Student: The target is a bacterial Activator of Hsp90 ATPase homologue 1/2-like C-terminal domain-containing protein.

Target sequence: MRAFGVHWNRQLRKREAMIDIQRELAEAHRQVTADPGGTVSVVITREYRAGQAGVWNALTDPERLRRWFLPISGDLRVGGSFQLEGNAGGEIRRCERPELLEVTYGGPTSVVRVRLRATGEERTELVLEHTVPVELAGSPAGSLYVGPGWDGAFLTLGQYFAGTLPEDPFAAAATLEGQEFSKRSVQLWVAAATGTATLEEIAAAAEAALGQYAPDLS

Starting minibinder: MTEKQREGLKKFIETFKEVAKKNKDFTPKQLEEELFKEFKEKGNTDPEIIEFLRERVAEIFQILYLPYR

This is the structural model for those sequences.
């Protein structure tokens, strides 16, 4: 029984391990930049195996957003506002198809900018920068509350293009495997944030982020 | 931002971390209510600081209450 149970769990995890976590997280480069009296930015750079128009449509078309990200509503034009279901709302500041989208995100001083660049046939570089005031983040270590969420979103976007998107991406993120991805993401953001805040601030923010992103992996 | 506001914000964010850790199943609205209650119970009762924080709490929550949990 014990040997059988251990073997079954290993085989089950092997069959259910739909994510090569280290490979998927290695698809992105992560930076934290900070101006101690001003702002902190989370920057993610990665490539998708999709054409630039296709990536742009995935970021801007409500039908596509519903599949891989979140349902969106609002007046979806420059100067209009948007609301992601159960999540951030904001104002659309720039929308320069197919290269640049800039919105406020959850508040007027929280800014998300996404830039796309074709890097080859059916290859697109995406750069996301999410910038917030340091005082609202508590310190530059507040980047740890934000970065892992974007890693999760950009994992599902890659799955969307690959045709491997889970039926319910939120449910997938809540599984132990999804939480293992998030735990590893937090570790990578700790590395990216090192040097922007004290080690004590980073450790406290990492603990809080793990509590939110990977609550069942204590 | 005044020094008093900055100090209040720092204490508010620390209180948020404690409240969120203790109340993992709270909705954002429930967390906000509990956060202000505990913040005030710790002696942070200056009406000017409370109002400053209430004007910003939604934005603070978006930053600190993670969108993909």
């Amino acid at each position: 029984m014990r040997a059988f149970g251990v073997h079954w769990n290993r085989q089950l995890r092997k069959r259910e391990a739909m994510i090569d976590i280290q490979r998927e997280l290695a698809e992105a480069h992560r930076q934290v930049t900070a101006d101690p009296g001003g702002t902190v930015s989370v920057v993610i750079t990665r490539e998708y195996r999709a054409g630039q128009a296709g990536v742009w449509n995935a970021l801007t078309d409500p039908e596509r957003l519903r599949r891989w990200f979140l349902p969106i509503s609002g007046d979806l034009r420059v100067g209009g506002s948007f609301q992601l279901e159960g999540n951030a709302g904001g104002e659309i500041r720039r929308c320069e198809r197919p290269e640049l989208l800039e919105v406020t995100y959850g508040g007027p001083t929280s800014v998300v900018r996404v830039r796309l660049r074709a890097t080859g046939e059916e290859r697109t570089e995406l750069v996301l920068e999410h910038t917030v005031p340091v005082e609202l983040a508590g310190s530059p270590a507040g980047s740890l509350y934000v970065g892992p969420g974007w890693d999760g979103a950009f994992l599902t976007l890659g799955q969307y293009f690959a045709g491997t998107l889970p039926e319910d991406p939120f449910a997938a993120a809540a599984t132990l495997e999804g939480q293992e991805f998030s735990k590893r993401s937090v570790q990578l953001w700790v590395a990216a944030a090192t040097g922007t805040a004290t080690l004590e601030e980073i450790a406290a923010a990492a603990e809080a982020a793990l509590g939110q992103y990977a609550p069942d992996l204590s | 931002m005044t020094e008093k506001q900055r100090e209040g914000l720092k204490k508010f964010i620390e209180t948020f971390k404690e409240v969120a850790k203790k109340n993992k199943d709270f909705t954002p609205k429930q967390l906000e209510e509990e956060l202000f209650k505990e913040f005030k119970e710790k002696g942070n009762t200056d009406p000017e600081i409370i109002e400053f924080l209430r004007e910003r709490v939604a934005e603070i929550f978006q930053i600190l209450y993670l969108p993909y949990r």

All structures here are modeled, so every binding effect is a prediction rather than a measurement.

In the first trial, is the binder's E59S variant predicted to outperform the starting design?

Tutor: No, it is predicted to underperform. E59, in the binder's third helix, hydrogen-bonds to the target's T109 and the backbone of T109 and S110. Serine is probably too short to reach that loop, and no reliable pose emerges. The start remains the running best.

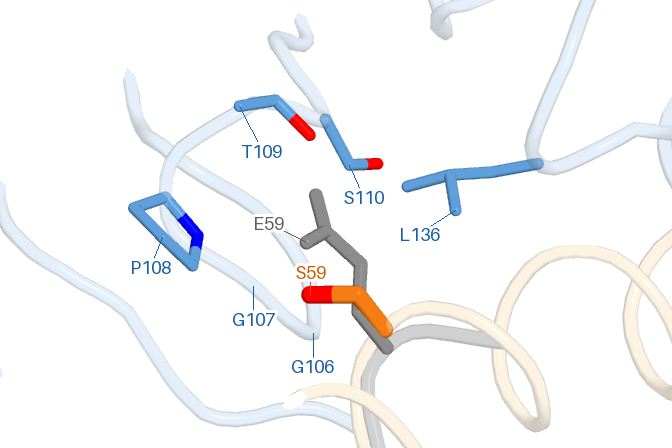
E59S is overlaid on the earlier pose near target G106–S110 and L136, with the old side chain gray, the new one orange and target residues blue. The close-ups each come from a single predicted structure, whose polar contacts are dashed; only those that persist from model to model count as bonds in the text.

Student: Relative to the running best, would R56N be expected to raise or lower binding?

Tutor: Lower it, most likely, so it is dropped. The variant has no dependable pose, yet R56, also in the third helix, has no consistent target contact to lose. The contacts leave this unexplained.

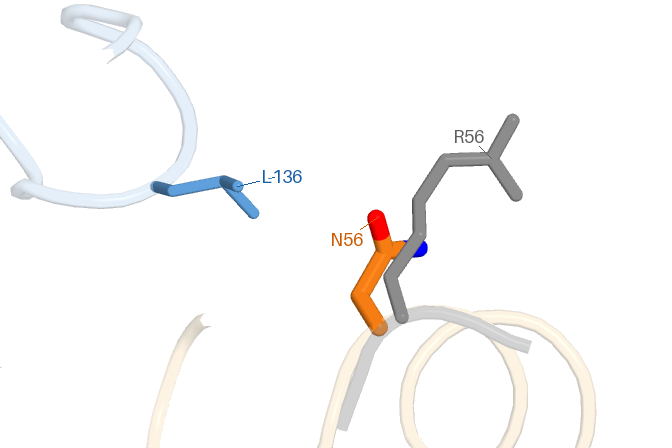
R56N is shown with target L136.

Student: What is the expected affinity change for L64Y?

Tutor: An increase. Leucine, at the end of the third helix, rests against the target's Y145. Tyrosine keeps that contact, packs against L136 and A137, and hydrogen-bonds to the backbone of L136 through G138. A ring tipped with a hydroxyl seems to suit a greasy patch edged by exposed backbone. L64Y joins the running best.

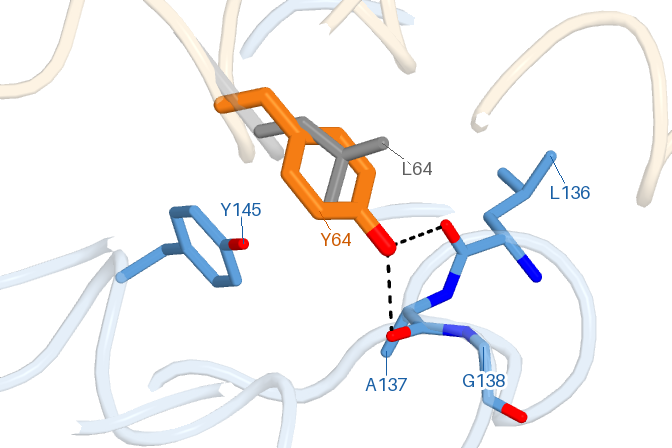
L64Y is shown with target L136, A137, G138 and Y145.

Student: On this new background, is R56N predicted to outperform the running best?

Tutor: No, predicted performance is on par. Arginine only grazes the target's L136 here, and asparagine makes no lasting contact, while the binder's Q62 changes hydrogen-bond partners. The cost of this substitution apparently depends on its background. R56 stays.

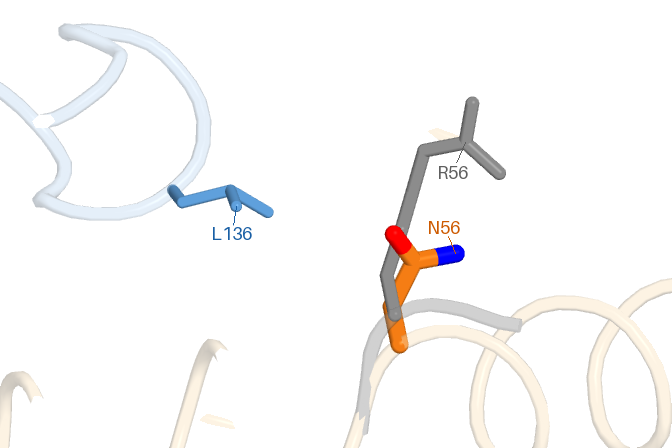
R56N is shown beside target L136.

Student: Would K17F be expected to raise or lower binding?

Tutor: Lower it, most likely. In the binder's first helix, lysine only brushes the target's Y145, whereas phenylalanine packs against Y145, A208 and Q212. But the pose shifts, breaking the binder's R6 salt bridge to target E135 and its E59 contacts with target G106. Those losses may outweigh the added packing, and the substitution is set aside.

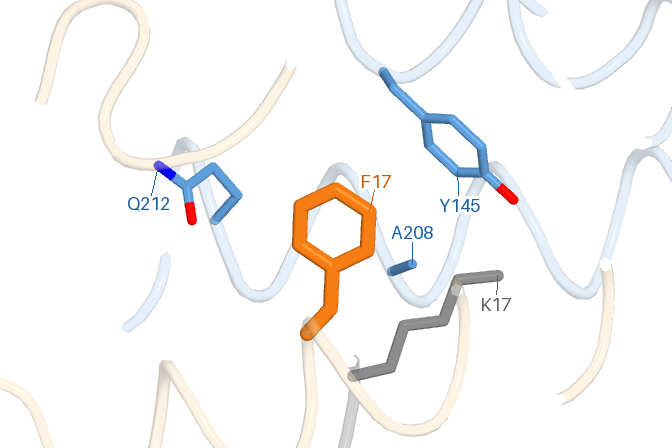
K17F is shown with target Y145, A208 and Q212.

Student: What is the expected affinity change for E59Q?

Tutor: A decrease, with no trustworthy pose. Glutamine has glutamate's reach but lacks its charge. That suggests the hydrogen-bond donors around the target's T109 and S110 favor a carboxylate, and length alone is insufficient. E59 stays.

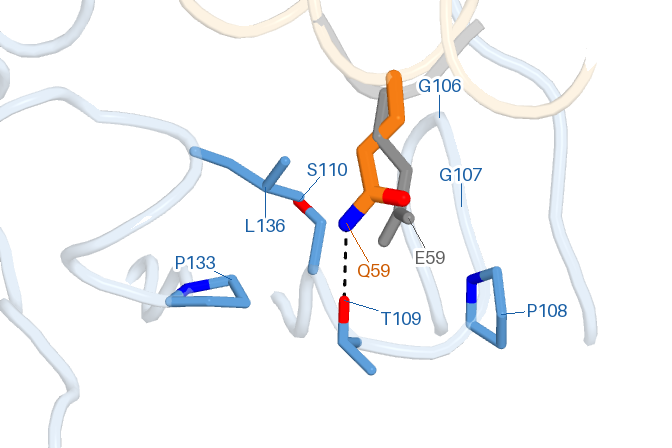
E59Q is shown with target G106–S110, P133 and L136.

Student: Is the variant with K17L and Y64F predicted to outperform the running best?

Tutor: No, it is predicted to underperform, and its placement is uncertain. Leucine replaces a lysine that hardly meets the target, while phenylalanine lacks the hydroxyl that can bond to the target's L136–G138 backbone. That hydroxyl is a plausible cause, but this trial cannot separate the substitutions. Neither is kept.

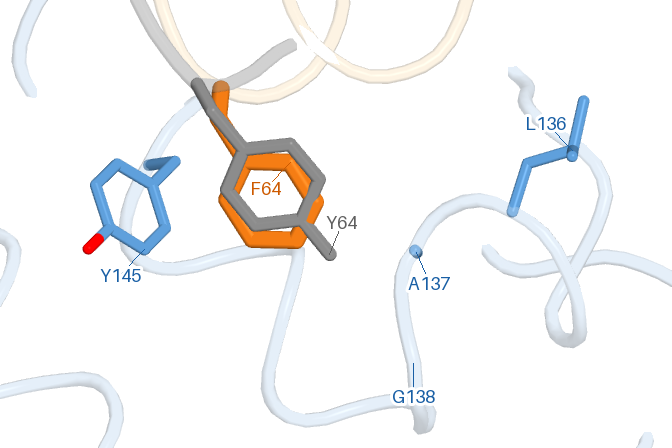
Y64F is shown with target L136, A137, G138 and Y145.

Student: Would A58G be expected to raise or lower binding?

Tutor: Raise it, most likely. Both residues, in the third helix, only skim the target's G106. Elsewhere, the binder's R56 settles against target L136, and E59 loses a hydrogen bond to target S110. Removing the methyl may let the helix sit more comfortably, though the contacts say little about why. A58G is carried forward.

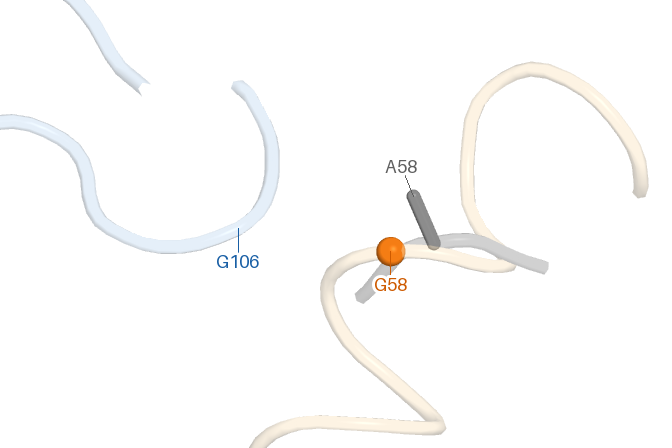
A58G is shown with target G106.

Student: What is the expected affinity change for R6N together with K17F?

Tutor: A large increase. Both lie in the first helix. N6 gives up arginine's salt bridge to the target's E135, and F17 again packs against target Y145, A208 and Q212. The binder's I63 also gains contact with Y145, although E59 loses some contacts.

K17F alone fared worse earlier, so perhaps the ring fits once R6 is gone, or once G58 is present. Neither new substitution can take sole credit, and both join the running best.

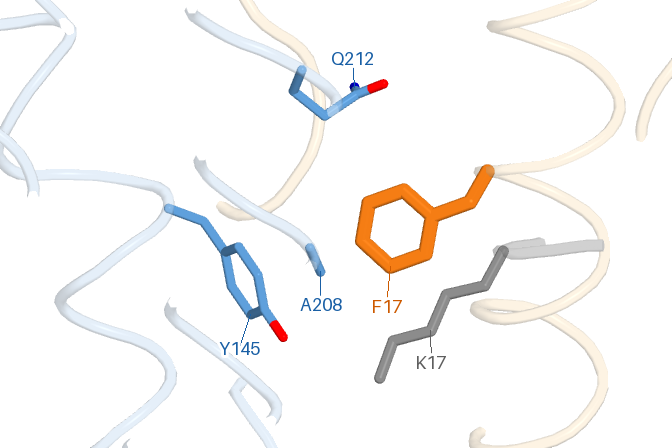
K17F is shown with target Y145, A208 and Q212.

Student: Is I60Q predicted to outperform the running best?

Tutor: No, it is predicted to underperform badly, with no convincing pose. I60, in the third helix, touches the target's L136 only lightly, so lost contact hardly explains this. A polar amide may suit that greasy neighborhood poorly, or disturb the binder's own packing. I60 stays.

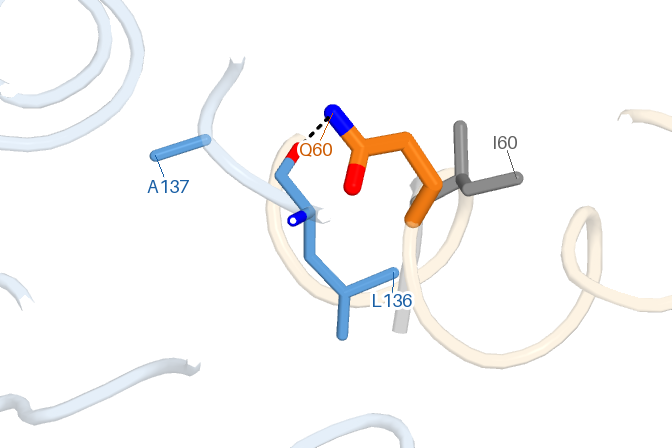
I60Q is shown with target L136 and A137.

Student: Would E59F with I63V be expected to raise or lower binding?

Tutor: Lower it sharply, most likely, and no reliable pose remains. Phenylalanine cannot reproduce glutamate's side-chain hydrogen bonds at the target's T109. Valine shortens I63, which nestles among target V132, L136, A137, Y145 and V146. Either could contribute, and both are discarded.

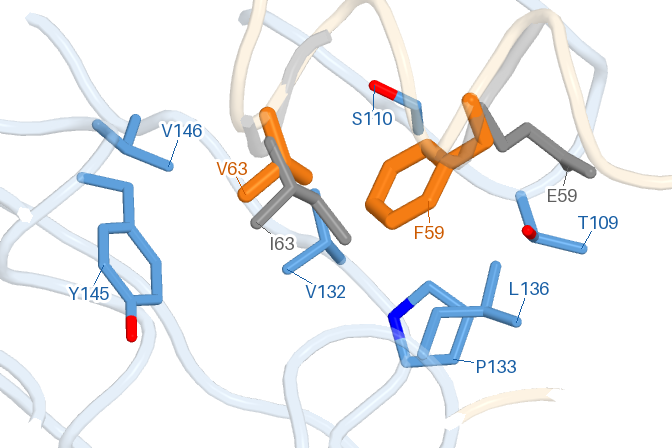
E59F and I63V are overlaid on the earlier pose near target T109, S110, V132, L136, Y145 and V146.

Student: What is the expected affinity change for P28Y?

Tutor: An increase. Proline, in the binder's second helix, lies against the target's G86. Tyrosine covers G86 and also N87, so its broad ring probably buries more surface. P28Y enters the running best.

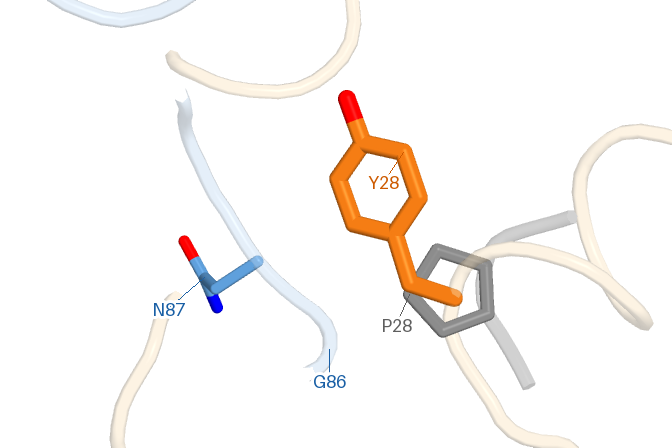
P28Y is shown with target G86 and N87.

Student: Is G58S predicted to outperform the running best?

Tutor: No, it is predicted to fall far short. Serine presses against the target's G106, which glycine only skims. Some contacts appear elsewhere, but the binder's R56 loses the hydrogen bond to target T109 and salt bridge to E135 that it makes in the running best. Since glycine also beats alanine, even a small side chain may crowd this spot. G58 stays.

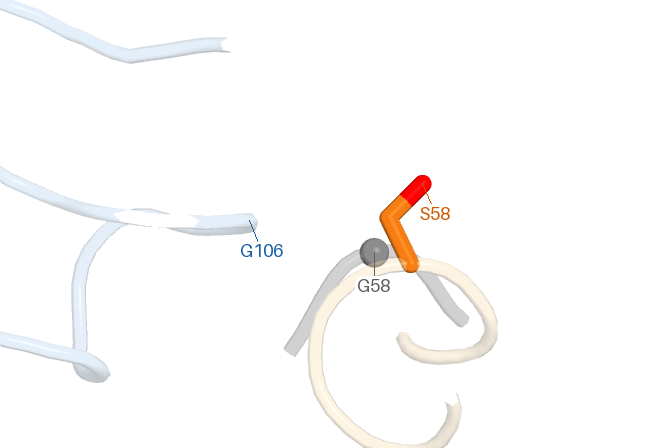
G58S is shown with target G106.

Student: Would E59L with R69Y be expected to raise or lower binding?

Tutor: Lower it greatly, most likely, with no dependable pose. Leucine removes the carboxylate facing the target's T109, and tyrosine replaces the terminal arginine that packs against and hydrogen-bonds to target Q212. The other E59 variants cast suspicion on leucine, but R69Y's share is unknown. Neither is kept.

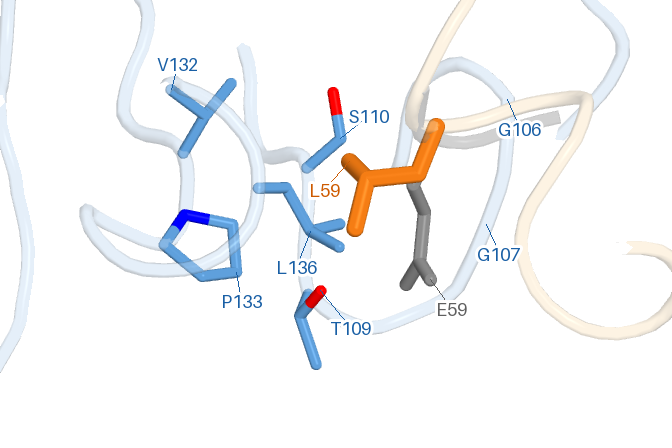
E59L is overlaid on the earlier pose near target G106, G107, T109, S110 and L136.

Student: What is the expected affinity change for Y28P with Y64F?

Tutor: A large decrease, with the binder's placement unresolved. Y28P removes the ring lying on the target's N87, and Y64F removes the hydroxyl near the target's L136 and A137 backbone. Earlier designs hold a pose with P28, which points toward Y64F, though both may cost something. Both tyrosines stay.

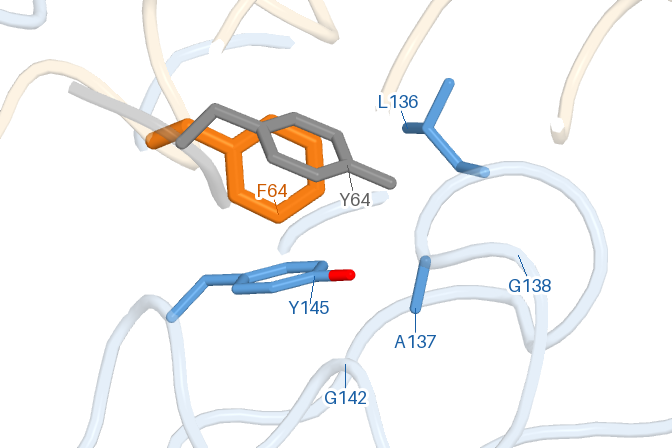
Y64F is shown with target L136, A137, G138, G142 and Y145.

Student: Is I63F predicted to outperform the running best?

Tutor: No, it is predicted to do far worse. Phenylalanine keeps isoleucine's partners and adds the target's G142. However, the binder's L9 leaves target L136, and R56 loses its links to target T109 and E135. The ring may overfill the pocket and displace its neighbors, so I63 stays.

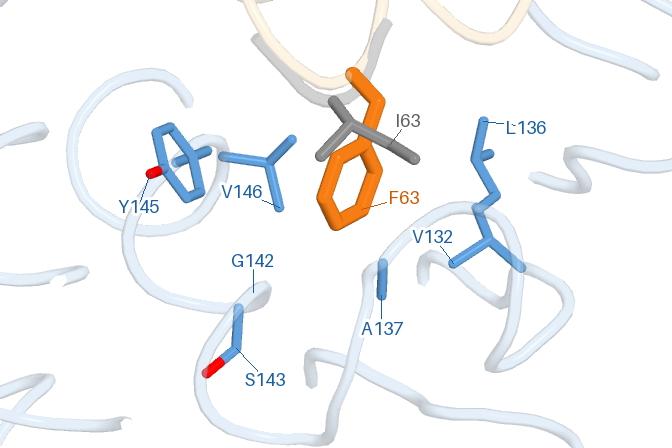
I63F is shown with target V132, L136, A137, G142, Y145 and V146.

Student: Would Y68N be expected to raise or lower binding?

Tutor: Lower it, most likely. In the binder's tail, tyrosine packs against the target's F170, which the smaller, polar asparagine scarcely reaches. The binder's F17 also loses target A208, and R56 loses its polar links. The aromatic pairing probably helps seat the tail, so Y68 stays.

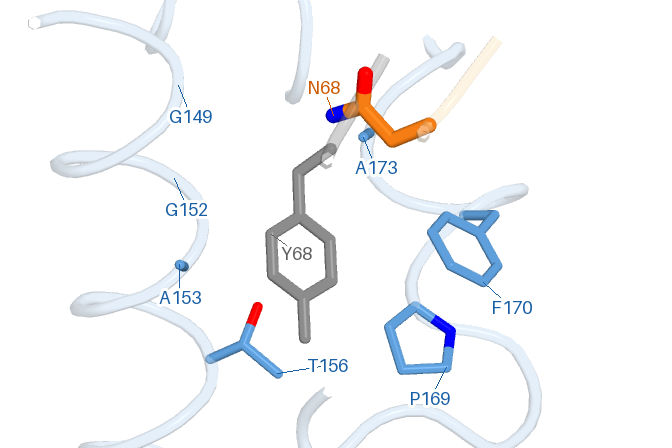
Y68N is shown with target G149, G152, F170 and A173.

Student: Which design is best overall?

Tutor: The one carrying R6N, K17F, P28Y, A58G and L64Y. It has a confidently modeled interface and is predicted to bind far better than the start.

Final sequence: MTEKQNEGLKKFIETFFEVAKKNKDFTYKQLEEELFKEFKEKGNTDPEIIEFLRERVGEIFQIYYLPYR

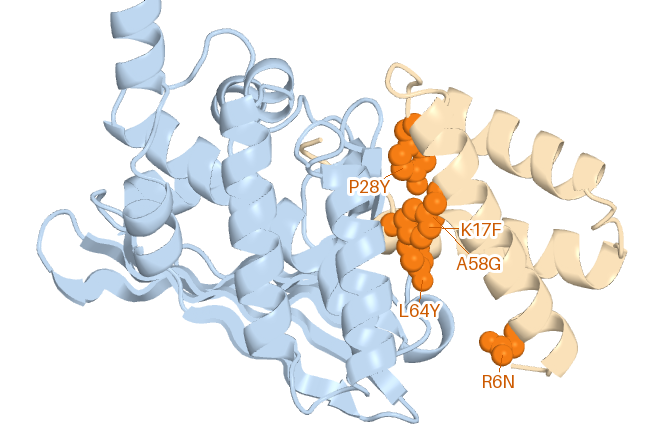
The final complex shows the target in pale blue and the binder in pale orange, with side chains that differ from the start as orange spheres.

Student: What does this target want from a binder?

Tutor: The predictions favor an interface carried by the binder's third helix. It needs glutamate at 59 for the target's T109 loop, with glycine at 58 beside target G106. Isoleucine suits 60 and 63 around target L136, and tyrosine at 64 combines packing against target Y145 with backbone hydrogen bonds. R56 adds polar links in the final design, though its value varies with background.

Around that core, the predictions favor tyrosine at 28 over target G86 and N87, and at 68 against target F170. Phenylalanine at 17 is favored only in the company of N6 and G58.

They disfavor replacing the carboxylate at 59, adding a side chain at 58, putting an amide at 60 or 68, enlarging 63, and probably swapping Y64 for phenylalanine. Extra packing is a poor bargain when it appears to unseat contacts elsewhere.